Client: Which surface of the target, Protein C10 from Cephus cinctus, does this nanobody cover?

The target sequence is: MSLVSPKTVALCISLLISVKYIESSIMATLVNLTSETAKAALTDILAALNSTENVQKLTEAKENSGNEMLKMMQFVFPIVTQIQMDVIKNYGFPEGREGTVQFAQLIRSLERENPEIAQLHSQVRAYFLPPVSITSSAEASL

The starting nanobody is: QVQLVETGGGLVQPGGSLRLSCTASGFEDFFEFRTWYRQAPGKQRELVAVINVENGGTNYTDSVRGRFTISRDNTKNMVYLQMNSLKPEDTAVYYCNVFDGFSWGQGTQVTVSS

Computed backbone of the complex, before any changes:
Amino acid sequence: MSLVSPKTVALCISLLISVKYIESSIMATLVNLTSETAKAALTDILAALNSTENVQKLTEAKENSGNEMLKMMQFVFPIVTQIQMDVIKNYGFPEGREGTVQFAQLIRSLERENPEIAQLHSQVRAYFLPPVSITSSAEASL
Amino acid sequence: QVQLVETGGGLVQPGGSLRLSCTASGFEDFFEFRTWYRQAPGKQRELVAVINVENGGTNYTDSVRGRFTISRDNTKNMVYLQMNSLKPEDTAVYYCNVFDGFSWGQGTQVTVSS
Repeated sequence: MSLVSPKTVALCISLLISVKYIESSIMATLVNLTSETAKAALTDILAALNSTENVQKLTEAKENSGNEMLKMMQFVFPIVTQIQMDVIKNYGFPEGREGTVQFAQLIRSLERENPEIAQLHSQVRAYFLPPVSITSSAEASL
Repeated sequence: QVQLVETGGGLVQPGGSLRLSCTASGFEDFFEFRTWYRQAPGKQRELVAVINVENGGTNYTDSVRGRFTISRDNTKNMVYLQMNSLKPEDTAVYYCNVFDGFSWGQGTQVTVSS
């Protein structure tokens, strides 16, 4: 059970991104709180992506794209992005690009030292990065 | 603050060239892709070029392949679209995007007039 409201948690997340210095003991507490919130948000994003309604939406968009990379990027990714954006609003991130950027920044800062967040993030990223090769020697082979 | 600014558009004759630039500021280095879209009057916006800034991989829609080149200057946080052999059907407002699909800048007008 969370001891703090979602708005309070979102404020803490914003402060961690913005504030230049905080005493080390306070920082450790804020990192633990934001780590639990990040895991909850990523878990909720995965649950939303796997809902019956969204699976139907994503499957239809993928079929209409015919596995063509630019078509998938143009038509599938916006659906995934909107689902993620709808979920993170419940965690107090701003609507639109600003919220998406703040969320991505938070996850990247946390995942370097938190394997569970990295694993959850990898699962979410799989919906954004379909099995499409962009031409480079290392990554074209999958 | 996240901001996208497109420049380099203009009026050009068929067969001519233009180089578009995109300045992105804010948290864009967390996004793997940089893209150019275009929107002609009365048509839906279409994705025409993408670059993966992690590995340099590029891809293009068939109508521009071989004529357009997307590139990036990692040191200046700049993305470019070199457009050669321009045709009247390339007339559109061109937009860059970090491939998040949310906010669009004003774009830059490209007009190819015979």

Consultant: A mostly helical face, where a hydrophobic stretch including target L70, M73 and F77 is bordered by the arginines R97, R108 and R125. Numbering runs sequentially along each chain, not by an antibody scheme. All the complexes are models, and every binding outcome is a prediction drawn from them.

Client: The starting nanobody is our reference until a variant improves on it. What about F33L with F99G? In CDR1, F33 lies against target M73, L129 and I134, and in CDR3, F99 meets target M73 and F77.

Consultant: The pair is predicted to be tolerated, and the reference stays. Both smaller residues only skim the target, but binder D100 gains a backbone hydrogen bond to target T81, which may offset the lost packing.

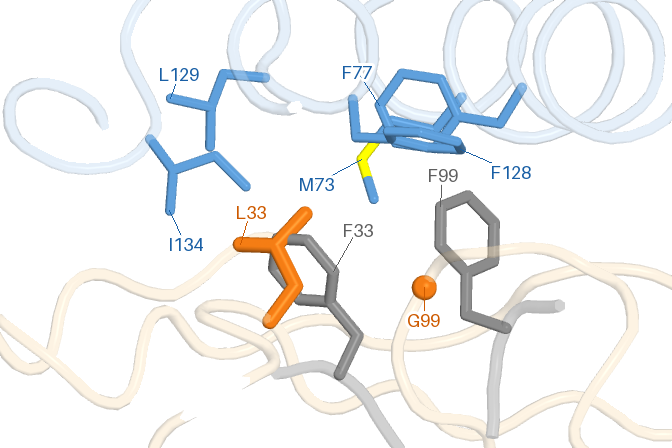
F33L and F99G beside target M73, F77, F128, L129 and I134, with old side chains in gray, new ones in orange and target residues in blue. The close-ups each come from a single predicted structure, whose polar contacts are dashed; the discussion ignores those that don't recur across predictions.

Client: And F102D? This CDR3 ring rests on target T81, M85, G96 and R97.

Consultant: Predicted affinity is lower, and the model cannot place the variant reliably. Aspartate might seem a partner for target R97, but it probably cannot replace a broad ring against methionine and the arginine's hydrocarbon stem.

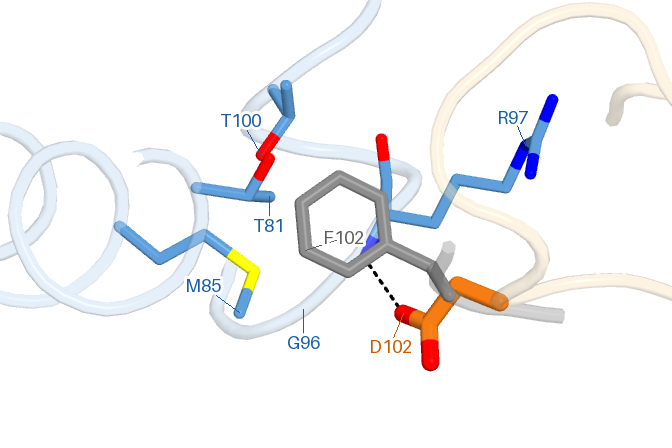
F102D with target T81, M85, G96, R97 and T100.

Client: What does D29N do? D29, in CDR1, only grazes target R108.

Consultant: It is predicted to bind worse, with no dependable arrangement to inspect. Asparagine keeps the size and removes the charge, so attraction to the arginine may matter even without close contact.

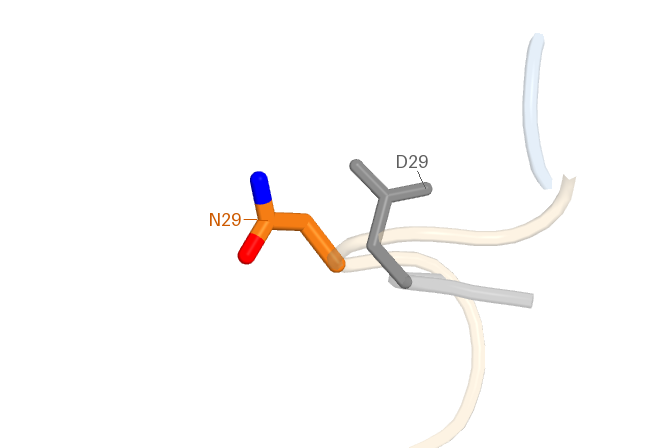
D29N, with no target residue near enough to be drawn.

Client: How about F31V with S103Y? F31 in CDR1 covers target T100 and V101, while S103 in CDR3 sits against target R97.

Consultant: Together they are predicted to be damaging, and the binding geometry is uncertain. Valine could leave a gap, or tyrosine could crowd the arginine; this variant cannot separate the two.

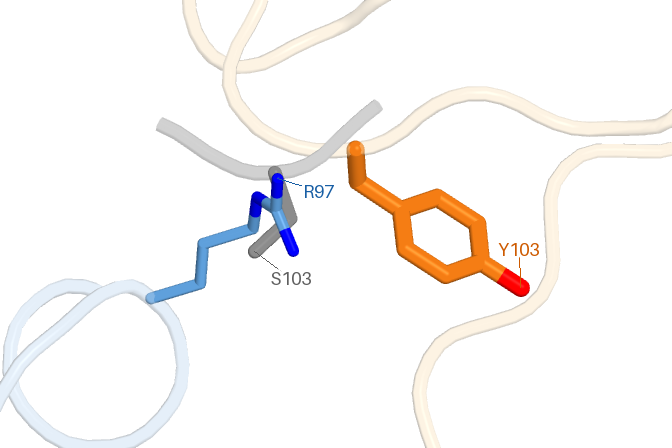
S103Y next to target R97.

Client: V50 in CDR2 touches target M73. What happens with V50R?

Consultant: Predicted binding is greatly reduced. No trustworthy complex emerges, but a long, charged side chain is plausibly a poor fit where a compact, nonpolar one meets methionine.

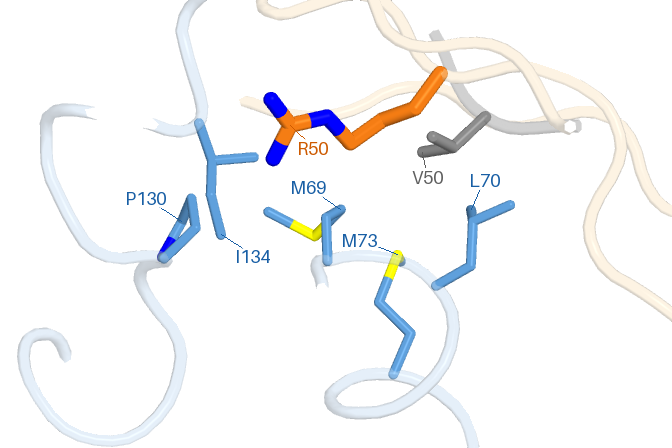
V50R among target M69, L70, M73, P130 and I134.

Client: Also in CDR2, N55 lies against target S136. What of N55Y?

Consultant: The variant is predicted to bind worse. Its placement is unresolved, so I can only suggest that the ring is too bulky for this polar edge.

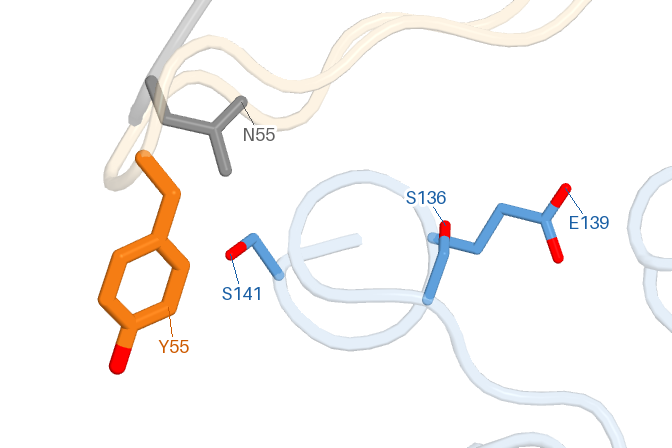
N55Y near target S136, E139 and S141.

Client: Consider E32D with G57Q. E32 in CDR1 forms a salt bridge with target R125, and G57 in CDR2 brushes target I134 and T135.

Consultant: Predicted binding is essentially unchanged, so we keep the reference. D32 retains the bridge, and Q57 lightly meets target V132 and S133. The nanobody shifts, gaining a salt bridge from its E28 to target R108 but losing contact with target V101 and a hydrogen bond to target Q74. Those gains and losses may cancel.

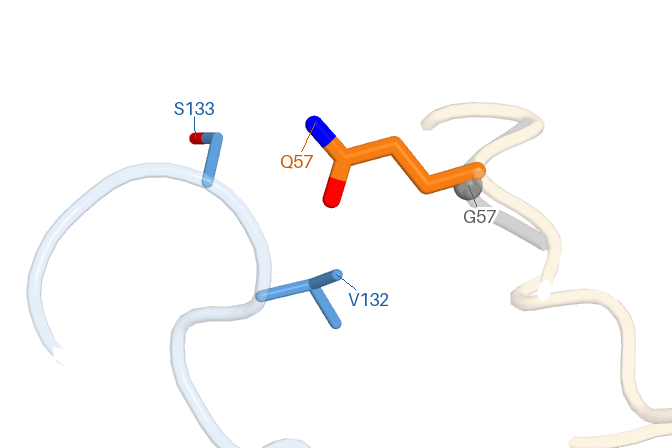
G57Q by target V132 and S133, with the old binder laid onto the new pose.

Client: And T58V? This CDR2 threonine makes only faint contact with target I134 and T135.

Consultant: Predicted affinity is lower, and the model settles on no clear complex. The old contacts do not explain it. Valine has nearly the same shape, so perhaps the hydroxyl supports the binder's own loop.

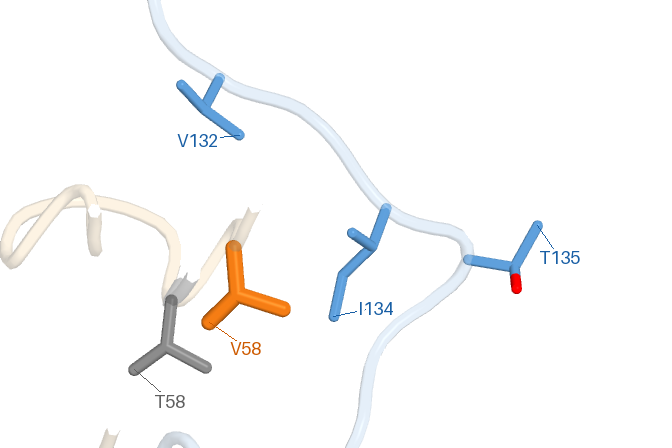
T58V alongside target V132, I134 and T135.

Client: What about F31Y, at the ring covering target T100 and V101?

Consultant: It is predicted to be tolerated, without displacing the reference. Y31 sits loosely by target R97, T100 and V101. The position seems to accept an added hydroxyl while gaining nothing from it.

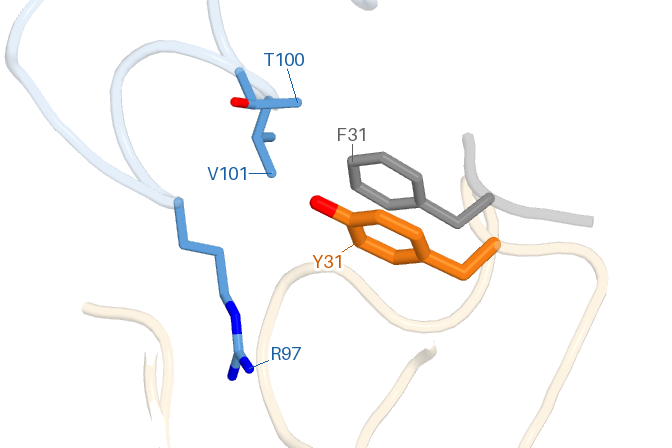
F31Y with target R97, T100 and V101.

Client: Its CDR1 neighbor F30 leans on target Q105 and R108. How does F30A fare?

Consultant: Predicted affinity is much higher, and this becomes the reference. A30 nestles against target A104 and Q105. Binder F31 also reaches target A104, and binder N52 and N59 pick up target L142 and E139, although some packing with target R97 goes. The bulky ring may have kept the loop from settling against the helix.

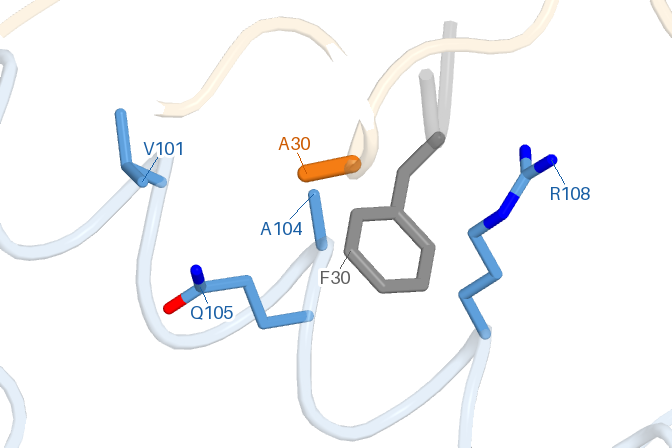
F30A facing target V101, A104, Q105 and R108.

Client: On that background, what about F33L with F99E? F33 now contacts target M73, L129 and L142, and F99 contacts target M73, F77 and F128.

Consultant: Predicted binding is about the same, and neither mutation is kept. In a shifted complex, L33 meets target F77 and L129, while E99 stays against F77 and forms a salt bridge with target R125. That charge pair may compensate for lost aromatic surface.

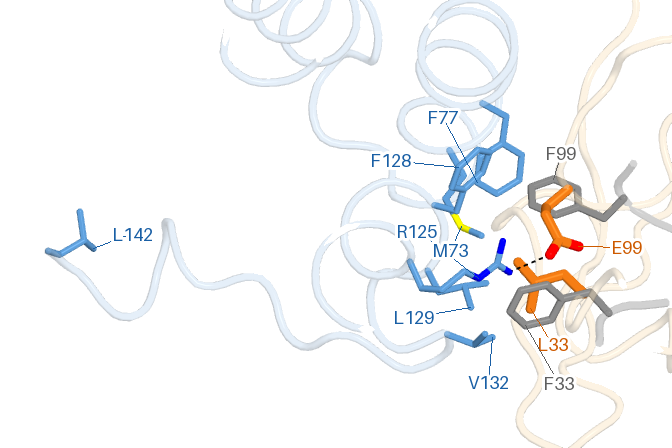
F33L and F99E amid target M73, F77, R125, F128, L129, V132 and L142.

Client: Take F99D with F102A. F99 has those same partners, and F102 lies on target M85, R97 and T100.

Consultant: This variant is predicted to bind far worse. D99 keeps only target F77, with no bridge to R125, and A102 keeps only target M85. Removing both CDR3 rings probably strips away too much packing, though I cannot divide the cost between them.

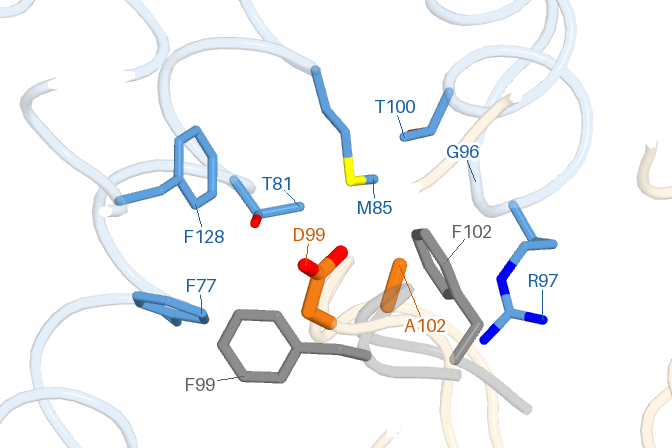
F99D and F102A with target F77, T81, M85, G96, R97, T100 and F128.

Client: What about F33L alone, replacing the ring against target M73, L129 and L142?

Consultant: It is predicted to be damaging. The nanobody moves, L33 meets target F77 and L129, and binder residues 33 and 99 both lose target M73. Leucine seems to fill this space less well. Since adding F99E leaves predicted binding level with the reference, the glutamate probably does compensate in that pairing.

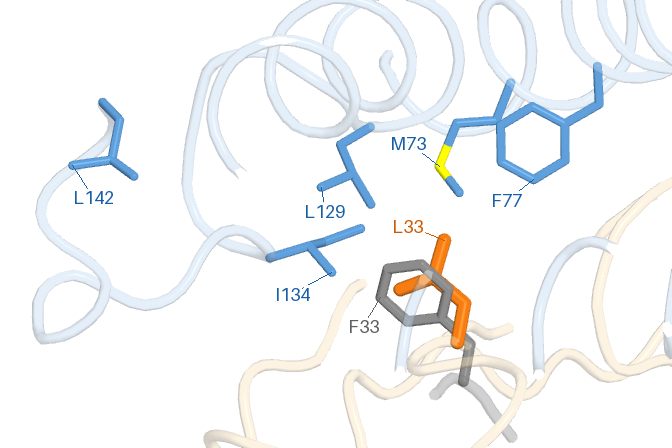
F33L beside target M73, F77, L129, I134 and L142.

Client: And F99V alone, where the ring spans target M73, F77 and F128?

Consultant: Predicted binding is reduced. V99 holds target F77 and F128 but no longer reaches M73. Valine apparently gives up reach without offering anything like the glutamate's salt bridge.

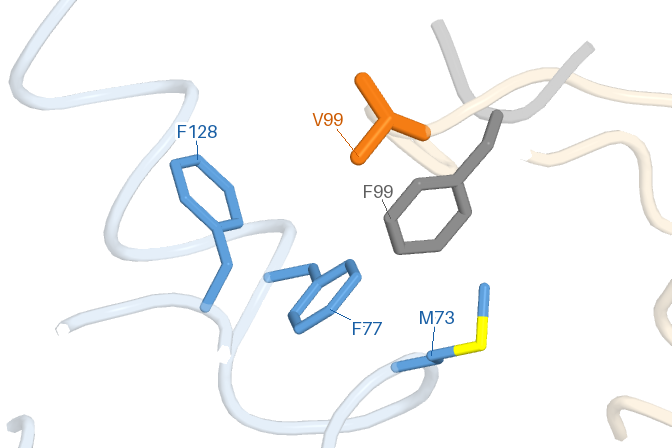
F99V against target M73, F77 and F128.

Client: E32 rests against target R125 and forms a salt bridge with it. What does E32L do?

Consultant: It is predicted to be advantageous, and joins F30A in the reference. L32 only skims target R125 and F128, but the nanobody resettles so that its V2, L4 and F27 all press on target R97. The benefit may come from that repositioning. An exposed salt bridge can be worth little, since both charges are already well solvated by water.

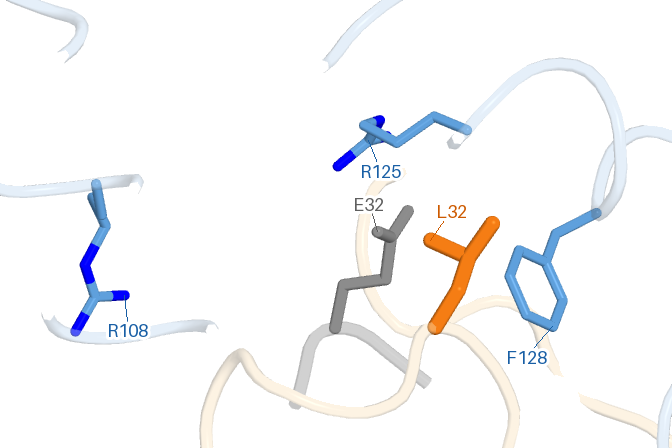
E32L near target R108, R125 and F128.

Client: In CDR3, G101 just brushes target P78. What about G101L?

Consultant: Predicted affinity is much lower. L101 makes a backbone hydrogen bond to target R97, but the complex shifts and binder V2, L4 and F27 all leave that arginine. Glycine probably permits a close approach or a loop shape that leucine cannot.

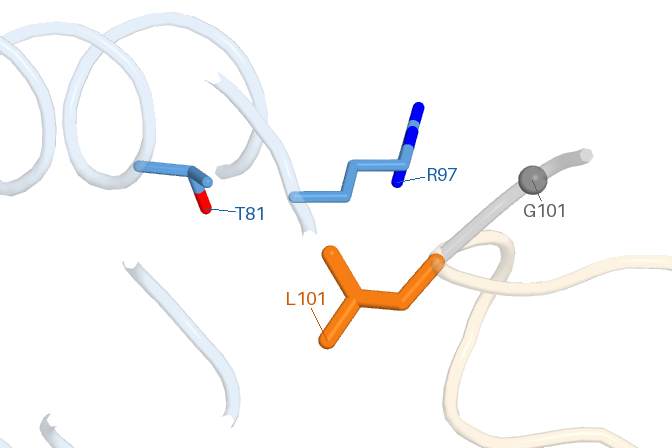
G101L with target T81 and R97, the old binder laid onto the new pose.

Client: How does F99G do alone? F99 currently contacts target M73, F77 and P78, with a backbone hydrogen bond to target T81.

Consultant: It is predicted to bind worse. G99 hardly reaches target M73 and F77, and new contacts from binder D100 and F102 to target T81 apparently fail to make up for the ring. The same mutation is predicted to be tolerated with F33L in the starting nanobody, so its cost seems to depend on the surroundings.

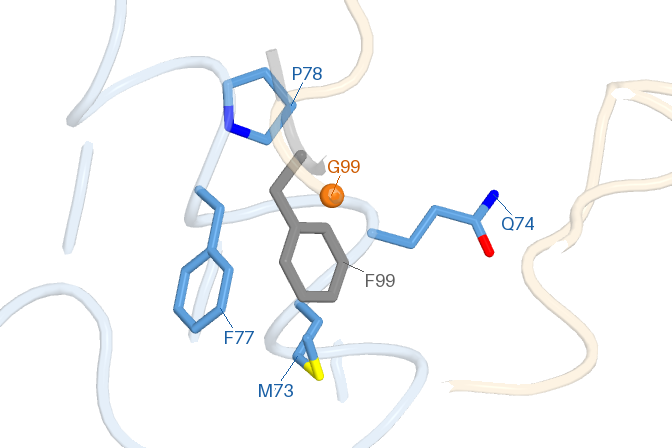
F99G by target M73, Q74, F77 and P78.

Client: What about D29E with F33W? D29 now has a salt bridge with target R108, and F33 lies against target M73, F77 and I134.

Consultant: Predicted binding is improved, and both enter the reference. E29 preserves the salt bridge. W33 covers target M73, F77 and P130 and hydrogen bonds to the backbone of target F128, which binder L32 now also contacts firmly. Tryptophan offers a wider ring and an NH donor, a plausible advantage here, but neither mutation appears alone, so the credit stays with the pair.

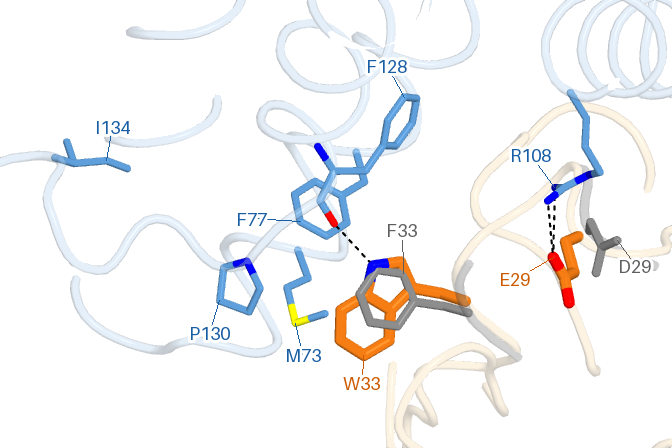
D29E and F33W with target M73, F77, R108, F128, P130 and I134.

Client: Which design comes out best overall?

Consultant: The one carrying D29E, F30A, E32L and F33W, all in CDR1. It is predicted to bind far better than the starting nanobody, and its modeled interface is confident.

Its sequence is: QVQLVETGGGLVQPGGSLRLSCTASGFEEAFLWRTWYRQAPGKQRELVAVINVENGGTNYTDSVRGRFTISRDNTKNMVYLQMNSLKPEDTAVYYCNVFDGFSWGQGTQVTVSS

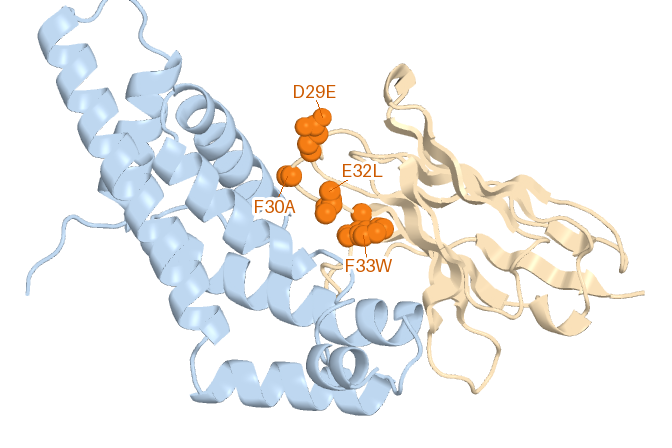
The whole final complex, with the target in pale blue, the binder in pale orange and side chains that differ from the start as orange spheres.

Client: So what does this target want from a binder?

Consultant: The predictions favor broad nonpolar cover for target M73 and F77, supplied by aromatic rings at binder 33 and 99 and a compact valine at 50. Framework residues Y37, R45 and L47 hold the adjoining target Q74, while binder V2, L4, F27, F31 and D100 surround target R97.

They also favor an acid at binder 29 facing target R108, a small side chain at 30, leucine at 32, glycine at 101 and phenylalanine at 102. Target R125 needs no acid at binder 32; in the final model it pairs with binder E54.

They argue against arginine at binder 50, bulk at 30, 55 or 101, valine at 58, and shrinking the rings at 33, 99 or 102 without a compensating interaction.